Target, a response regulatory domain-containing protein from the Telluria group: MSTQEPGAAAASPLRVLLLDDDPFMLALLEDMLDDLSERLGSVDVASATSAKAALALVGQAPRDLLVCDLSMPDMDGIEFLRLVAEGHYQGAVVLLSGMDAGVLRAAERLAMAQGLAILGACRKPVAPAALGELVAQALARRGP

Starting design, a 94-residue minibinder: MPVRLTPERRRLLEEAFEELRRFLERVRRRRADDPEFYFQPKIIPRRKDGREELVVGIFVRPNDPELREELRRRFGEKIKSMRERPEGVTVYLI

The site on the target combined a nonpolar patch (Pro23, Phe24, Ala27 and Leu28), acidic residues (Asp22 in a loop, and helical Glu30, Asp31, Asp34 and Asp35), the basic Arg39, and a nonpolar stretch from Pro125 to Ala129. All structures and effects on binding were computed by modelling the interface, and none was measured. Each mutant was made from and compared with the running best, initially the starting design, which could not be placed on the target with confidence. All replacements were in the binder.

Making Gln40→Lys and Glu52→Ile in the starting design lowered predicted binding. These positions lay in the binder's first and second strands, respectively. Neither design had a reliable pose, so contacts could not explain the decline, and the starting design was kept.

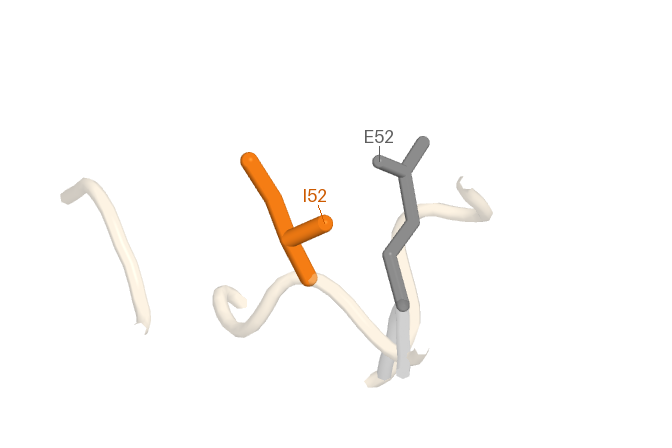
Glu52→Ile, with the old binder laid onto the new pose and no target residue near enough to draw; close-ups show old side chains in gray, new ones in orange and target residues in blue. The close-ups each come from a single predicted structure, whose polar contacts are dashed; the text counts only contacts that most of the models share.

Modelling Pro45→Leu with Glu52→Val suggested poorer binding to the target. The replacements put branched nonpolar side chains in the first and second strands. Placement remained uncertain, leaving the cause unresolved, and neither was retained.

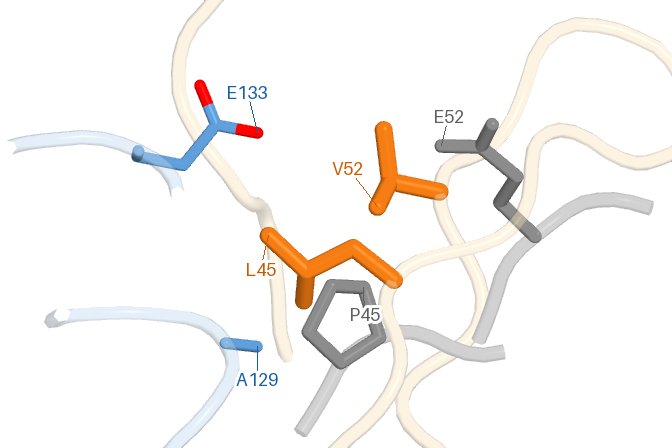
Pro45→Leu and Glu52→Val with target Ala129 and Glu133, the old binder laid onto the new pose.

Lys48→Arg and Phe59→Tyr were evaluated together, and the mutant was predicted to bind far more strongly than the running best. A well-defined pose emerged, in which Tyr59, in the second strand, lay against target Pro23, Phe24 and Ala27, a nonpolar surface suited to an aromatic ring. Arg48, in the first strand, made no consistent contact with the target. The contacts made tyrosine the likelier contributor, although the pair was not separated. Both replacements were carried forward.

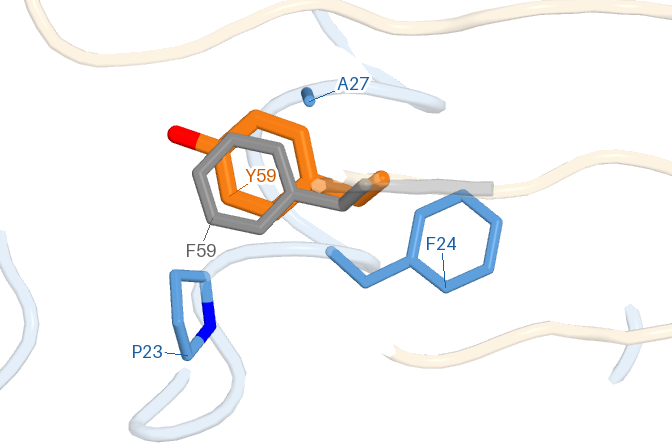
Phe59→Tyr with target Pro23, Phe24 and Ala27.

All told, the mutant bearing Gln40→Thr and Arg85→His was expected to bind much more weakly. Gln40 had rested on target Phe24, while Arg85, in the third strand, had formed salt bridges with target Glu30, Asp31 and Asp34. Histidine is shorter and mostly uncharged, so it may have served that acidic cluster poorly, but a cost from threonine could not be excluded. The mutant had no dependable pose and was set aside.

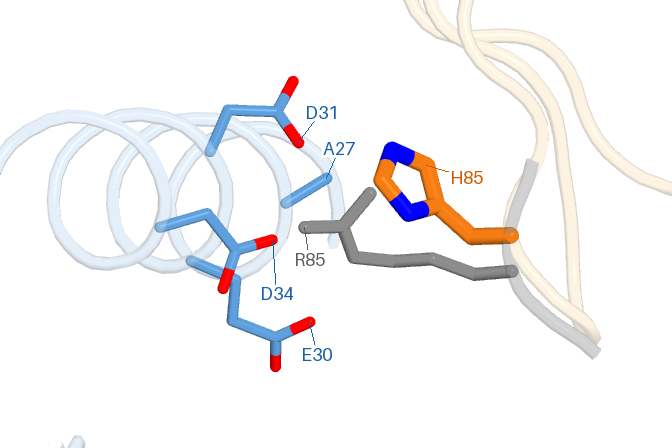
Arg85→His laid onto the earlier design's pose, with target Ala27, Glu30, Asp31 and Asp34.

As a variant of the running best, Gln40→Glu with Arg85→Lys was a far weaker binder in the prediction. The pose that had held Gln40 on target Phe24 and Arg85 against the acidic helix became uncertain. Glutamate added a negative charge facing a largely acidic site, and lysine kept a positive charge with less reach than arginine. Whether either change or only their combination mattered was unclear, and the running best stood.

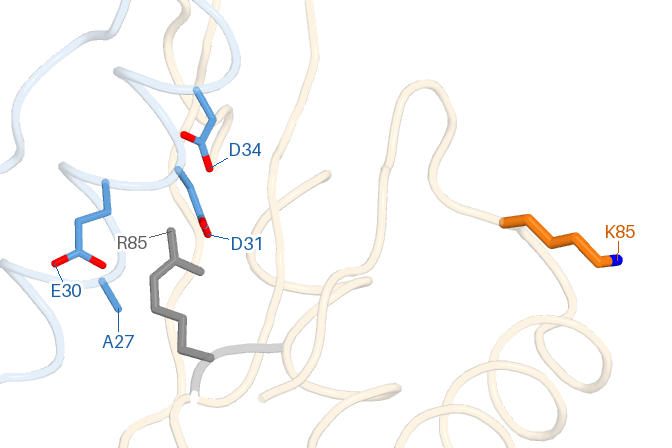
Arg85→Lys laid onto the earlier design's pose, with target Ala27, Glu30, Asp31 and Asp34.

The calculation for Met1→Glu with Gln40→Glu gave essentially unaltered binding. Position 1, in a loop, had no persistent target contact in either form. Glu40 kept the packing on target Phe24, as its glutamine-like shape would allow, but sat near the like charge of target Asp22. Elsewhere, binder Pro45 lost its contact with target Ala127. Glutamate at position 40 was thus tolerated in this pairing, although the mutant was not adopted.

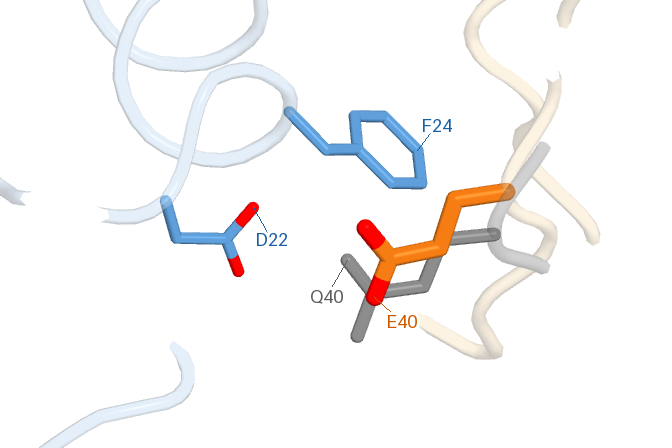
Gln40→Glu with target Asp22 and Phe24.

When Tyr59→Phe and Ser81→Ala were made, predicted binding fell sharply. Tyr59 had covered target Pro23, Phe24 and Ala27, whereas Ser81, in the third strand, had no stable contact. Each replacement removed a hydroxyl group, and the binder could no longer be positioned reliably despite retaining Arg48. Its place at the interface made position 59 the more plausible cause. Neither replacement was kept.

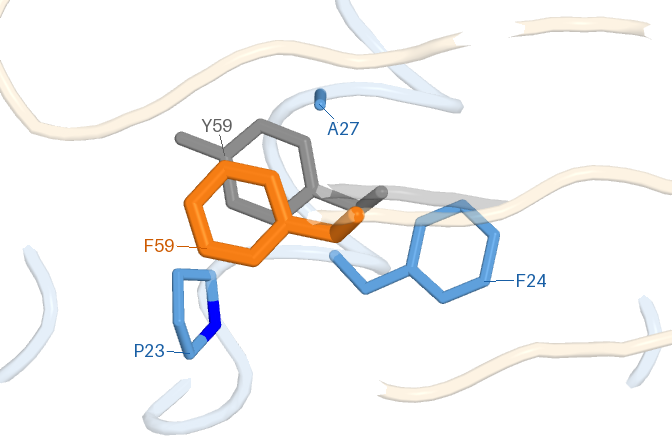
Tyr59→Phe with target Pro23, Phe24 and Ala27.

Modelling Pro45→Lys with Tyr59→Phe pointed to much poorer binding. Pro45 had nestled against target Pro125, Ala127 and Pro128, where a long, charged lysine would seem a poor substitute for a compact nonpolar ring. Because the tyrosine on the target's Phe24 patch changed too, the loss of a defined pose could not be assigned to either position. The running best was unchanged.

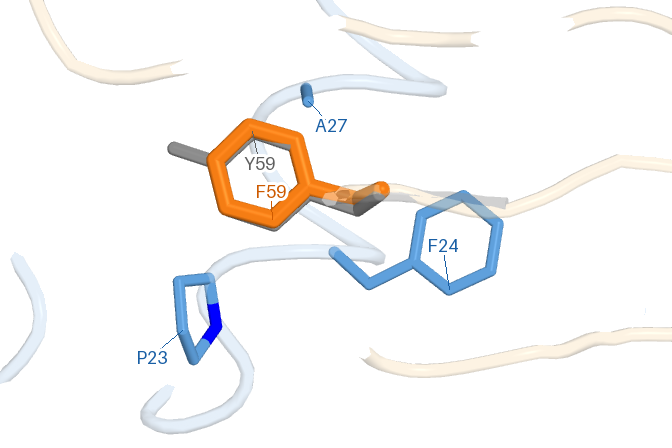
Tyr59→Phe laid onto the earlier design's pose, with target Pro23, Phe24 and Ala27.

On evaluation, Tyr59→Phe with Arg83→Tyr was predicted to bind far more weakly than the running best. Arg83, in the third strand, had formed salt bridges with target Asp31 and Asp35, which a neutral tyrosine could not reproduce. That may have compounded any cost of altering the ring on the target's nonpolar patch. No trustworthy pose remained, and the mutant was discarded.

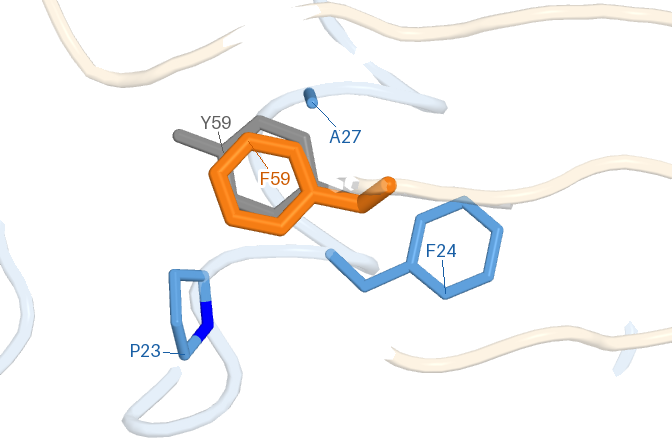
Tyr59→Phe beside target Pro23, Phe24 and Ala27, the mutant laid onto the earlier design's pose.

Overall, the Pro41→Gln mutant was computed to bind the target far more strongly. This first-strand residue only grazed target Phe24 before and after, so direct contacts did not explain the gain. Proline lacks a backbone amide hydrogen and often disturbs strands, and its removal may have steadied the segment bearing binder Gln40 and Lys42. Gln41 joined Arg48 and Tyr59 in the running best.

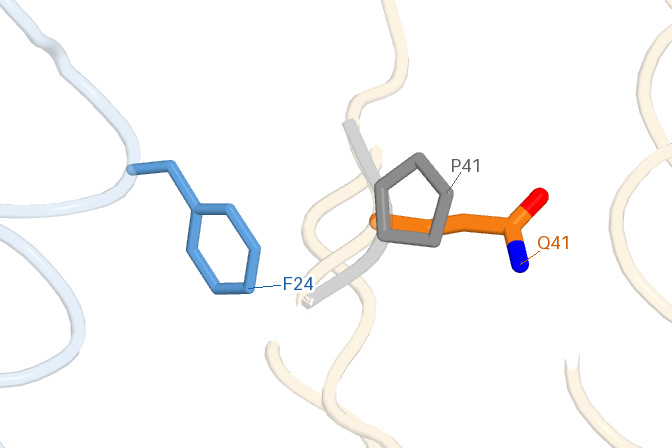
Pro41→Gln with target Phe24.

Relative to this running best, Arg85→Val gave a much weaker predicted binder. Arg85 had paired with target Glu30, Asp31 and Asp34, and with valine the placement became unreliable. This single replacement isolated the position and suggested that a short, uncharged side chain could not stand in for a long, basic one opposite the acidic helix. It was not retained.

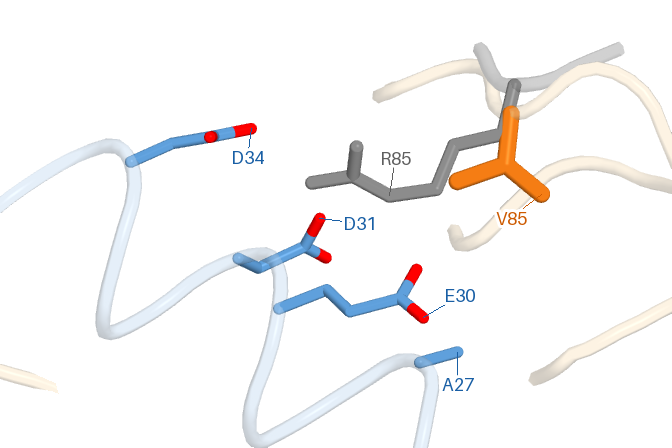
Arg85→Val laid onto the earlier design's pose, with target Ala27, Glu30, Asp31 and Asp34.

The prediction for Glu87→Asp was impaired binding. Glu87, in a binder loop, had lain near the like charge of target Glu30, while the shorter aspartate made no regular contact. Binder Thr90 also gained packing against target Asp31. Both changes looked favorable, so the contacts did not account for the result. Glu87 stayed.

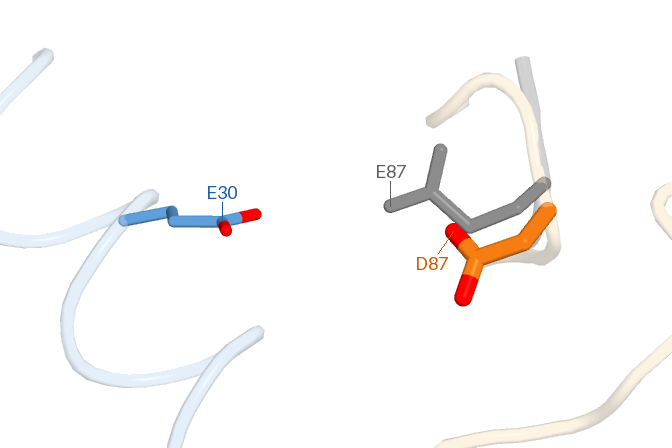
Glu87→Asp with target Glu30.

With Glu52→Arg and Tyr59→Phe introduced, computed binding dropped steeply. Glu52 had lain against target Pro128 and Ala129 and formed a hydrogen bond to the backbone of the latter. A carboxylate can accept such a bond from a backbone amide, whereas an arginine side chain cannot. However, Tyr59 on the nonpolar patch was also replaced, leaving the share of each unknown. The mutant lacked a convincing pose and was dropped.

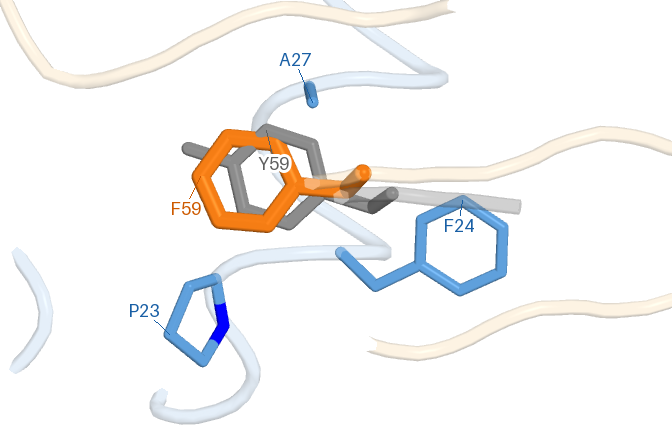
Tyr59→Phe with target Pro23, Phe24 and Ala27.

Modelling Gln40→Phe with Arg47→Asp indicated far poorer binding. These first-strand residues had contacted target Phe24 and Pro128, respectively, and the mutant could not be placed with confidence. The phenyl ring may have been too bulky, or aspartate too short to preserve the packing supplied by arginine. Neither replacement was carried forward.

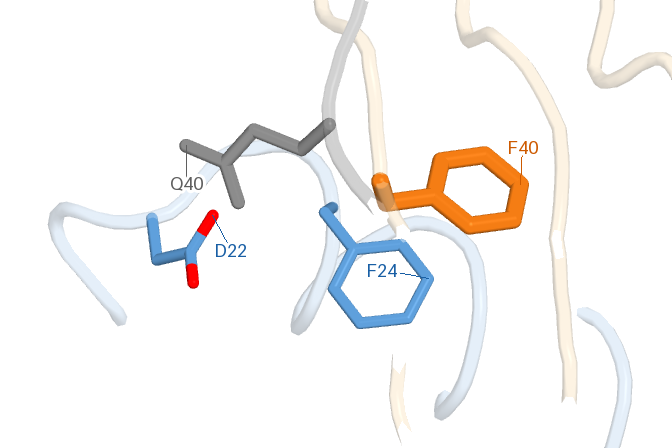
Gln40→Phe with target Asp22 and Phe24.

Gln40→Leu and Lys42→Ile were assessed as a pair, and the mutant was expected to bind much more weakly than the running best. Both original residues had leaned on target Phe24, and Lys42 had also formed a salt bridge with target Asp22. Purely nonpolar side chains may have been ill suited to this boundary between aromatic and charged surface, although no reliable pose was available to check this. The running best was kept.

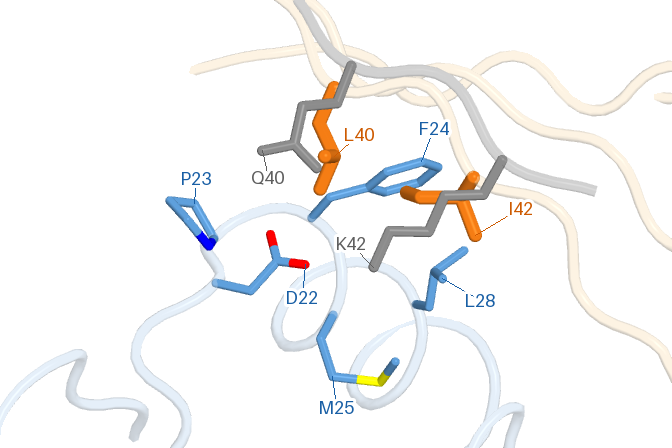
Lys42→Ile and Gln40→Leu laid onto the earlier design's pose, with target Asp22, Pro23, Phe24, Met25 and Leu28.

Taken together, Ile58→Gly and Arg85→Lys gave a mutant predicted to bind more strongly. Position 58, in the second strand, made only glancing contact with target Phe24 in either form. Lys85 kept the salt bridges to target Glu30 and Asp31, lost that to Asp34, and packed against Ala27. Binder Arg83 gained a hydrogen bond to the backbone of target Asp31, and binder Thr90 gained packing on the same residue, while binder Lys42 lost its salt bridge to target Asp22.

The binder may have settled more snugly against the acidic helix, but neither replacement could be credited alone. Lys85 had fared very poorly alongside Glu40, before Gln41 was present, so its effect appeared to depend on the surrounding sequence. Gly58 and Lys85 were both carried forward.

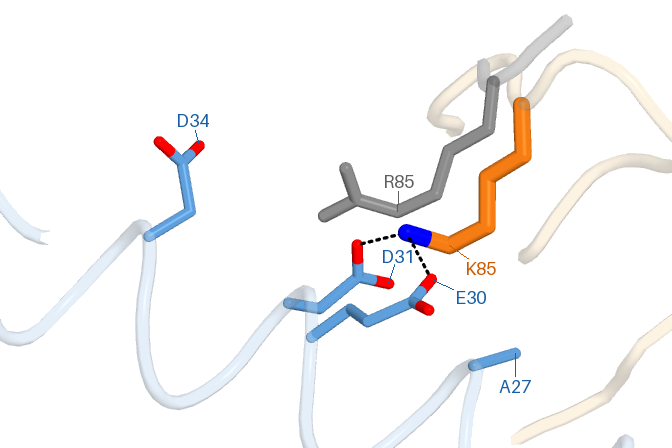
Arg85→Lys with target Ala27, Glu30, Asp31 and Asp34.

As a variant of that design, Pro45→Val with Tyr59→Val was a far weaker binder by computation. The replacements removed the rings that had met the target's nonpolar surfaces, around Pro125 and Phe24 respectively, and the pose became uncertain. Valine is itself nonpolar, which suggested that hydrophobicity alone was insufficient at one or both positions. The mutant was not adopted.

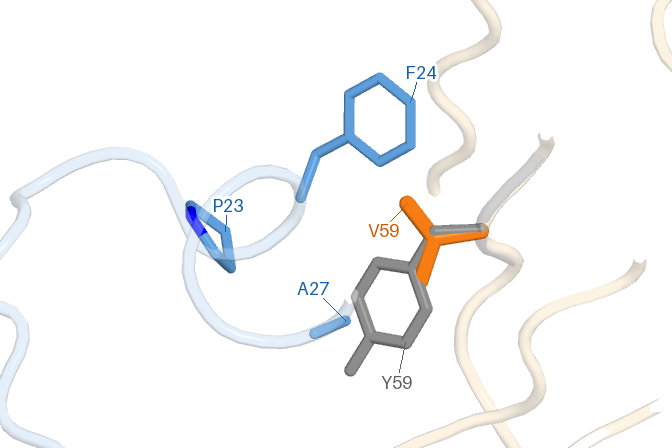
Tyr59→Val laid onto the earlier design's pose, with target Pro23, Phe24 and Ala27.

For Leu54→Pro with Arg61→Val, the calculation returned impaired binding. Both positions lay in the second strand, and residue 54 had no sustained target contact before or after. Arg61 had rested on target Pro23, whereas Val61 met target Pro125 in a different pose. Distortion of the strand by proline or loss of the long arginine could have caused the shift. Neither replacement was kept.

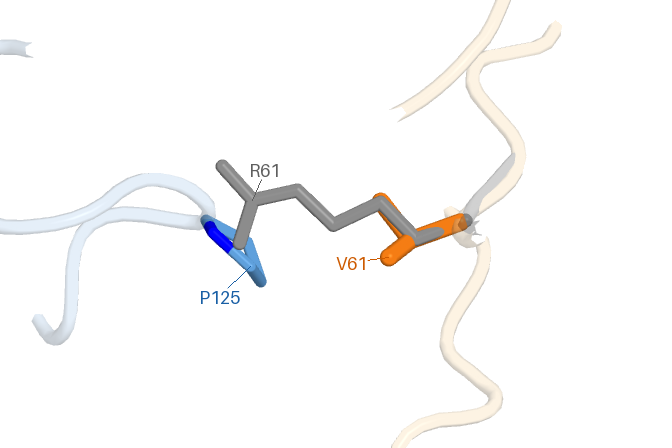
Arg61→Val with target Pro125, the old binder laid onto the new pose.

The best design overall carried Pro41→Gln, Lys48→Arg, Ile58→Gly, Phe59→Tyr and Arg85→Lys. It had a confidently modelled interface and was predicted to bind far better than the starting design.

Its sequence was: MPVRLTPERRRLLEEAFEELRRFLERVRRRRADDPEFYFQQKIIPRRRDGREELVVGGYVRPNDPELREELRRRFGEKIKSMREKPEGVTVYLI

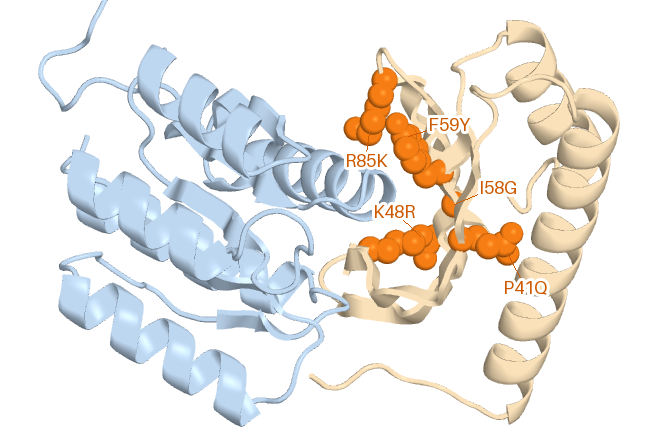
The whole final complex, with the target in pale blue, the binder in pale orange and side chains that differ from the start as orange spheres.

The predictions favored a binder whose strands presented long, basic side chains to the target's acidic helix. In the best design, Arg83 paired with target Asp31, Asp34 and Asp35, Lys85 with target Glu30 and Asp31, and Arg46 with target Asp35. Binder Thr90 and Tyr92 added hydrogen bonds to target Asp31.

On the nonpolar patch, the favored arrangement placed Tyr59 over target Pro23, Phe24 and Ala27, with the long, polar Gln40 and Lys42 against target Phe24, Arg61 against target Pro23, and Ile44 and Tyr92 against target Leu28. The target's Pro125 to Ala129 stretch was met by the compact ring of binder Pro45, by packing from Arg47, and by Glu52 as a hydrogen-bond partner for its backbone. Glutamine was strongly preferred to proline at binder position 41, possibly for the sake of strand geometry.

Single replacements argued against proline at 41, valine at 85 and aspartate at 87. Paired replacements argued, less directly, against nonpolar residues at 40 and 42 and against giving up binder Pro45, Arg47, Glu52, Arg61 or Arg83. Every mutant that lost Tyr59, even to phenylalanine, was predicted to bind far more weakly. Each carried another replacement, and no hydrogen bond to the target explained a need for the hydroxyl, but the predictions consistently favored keeping that tyrosine.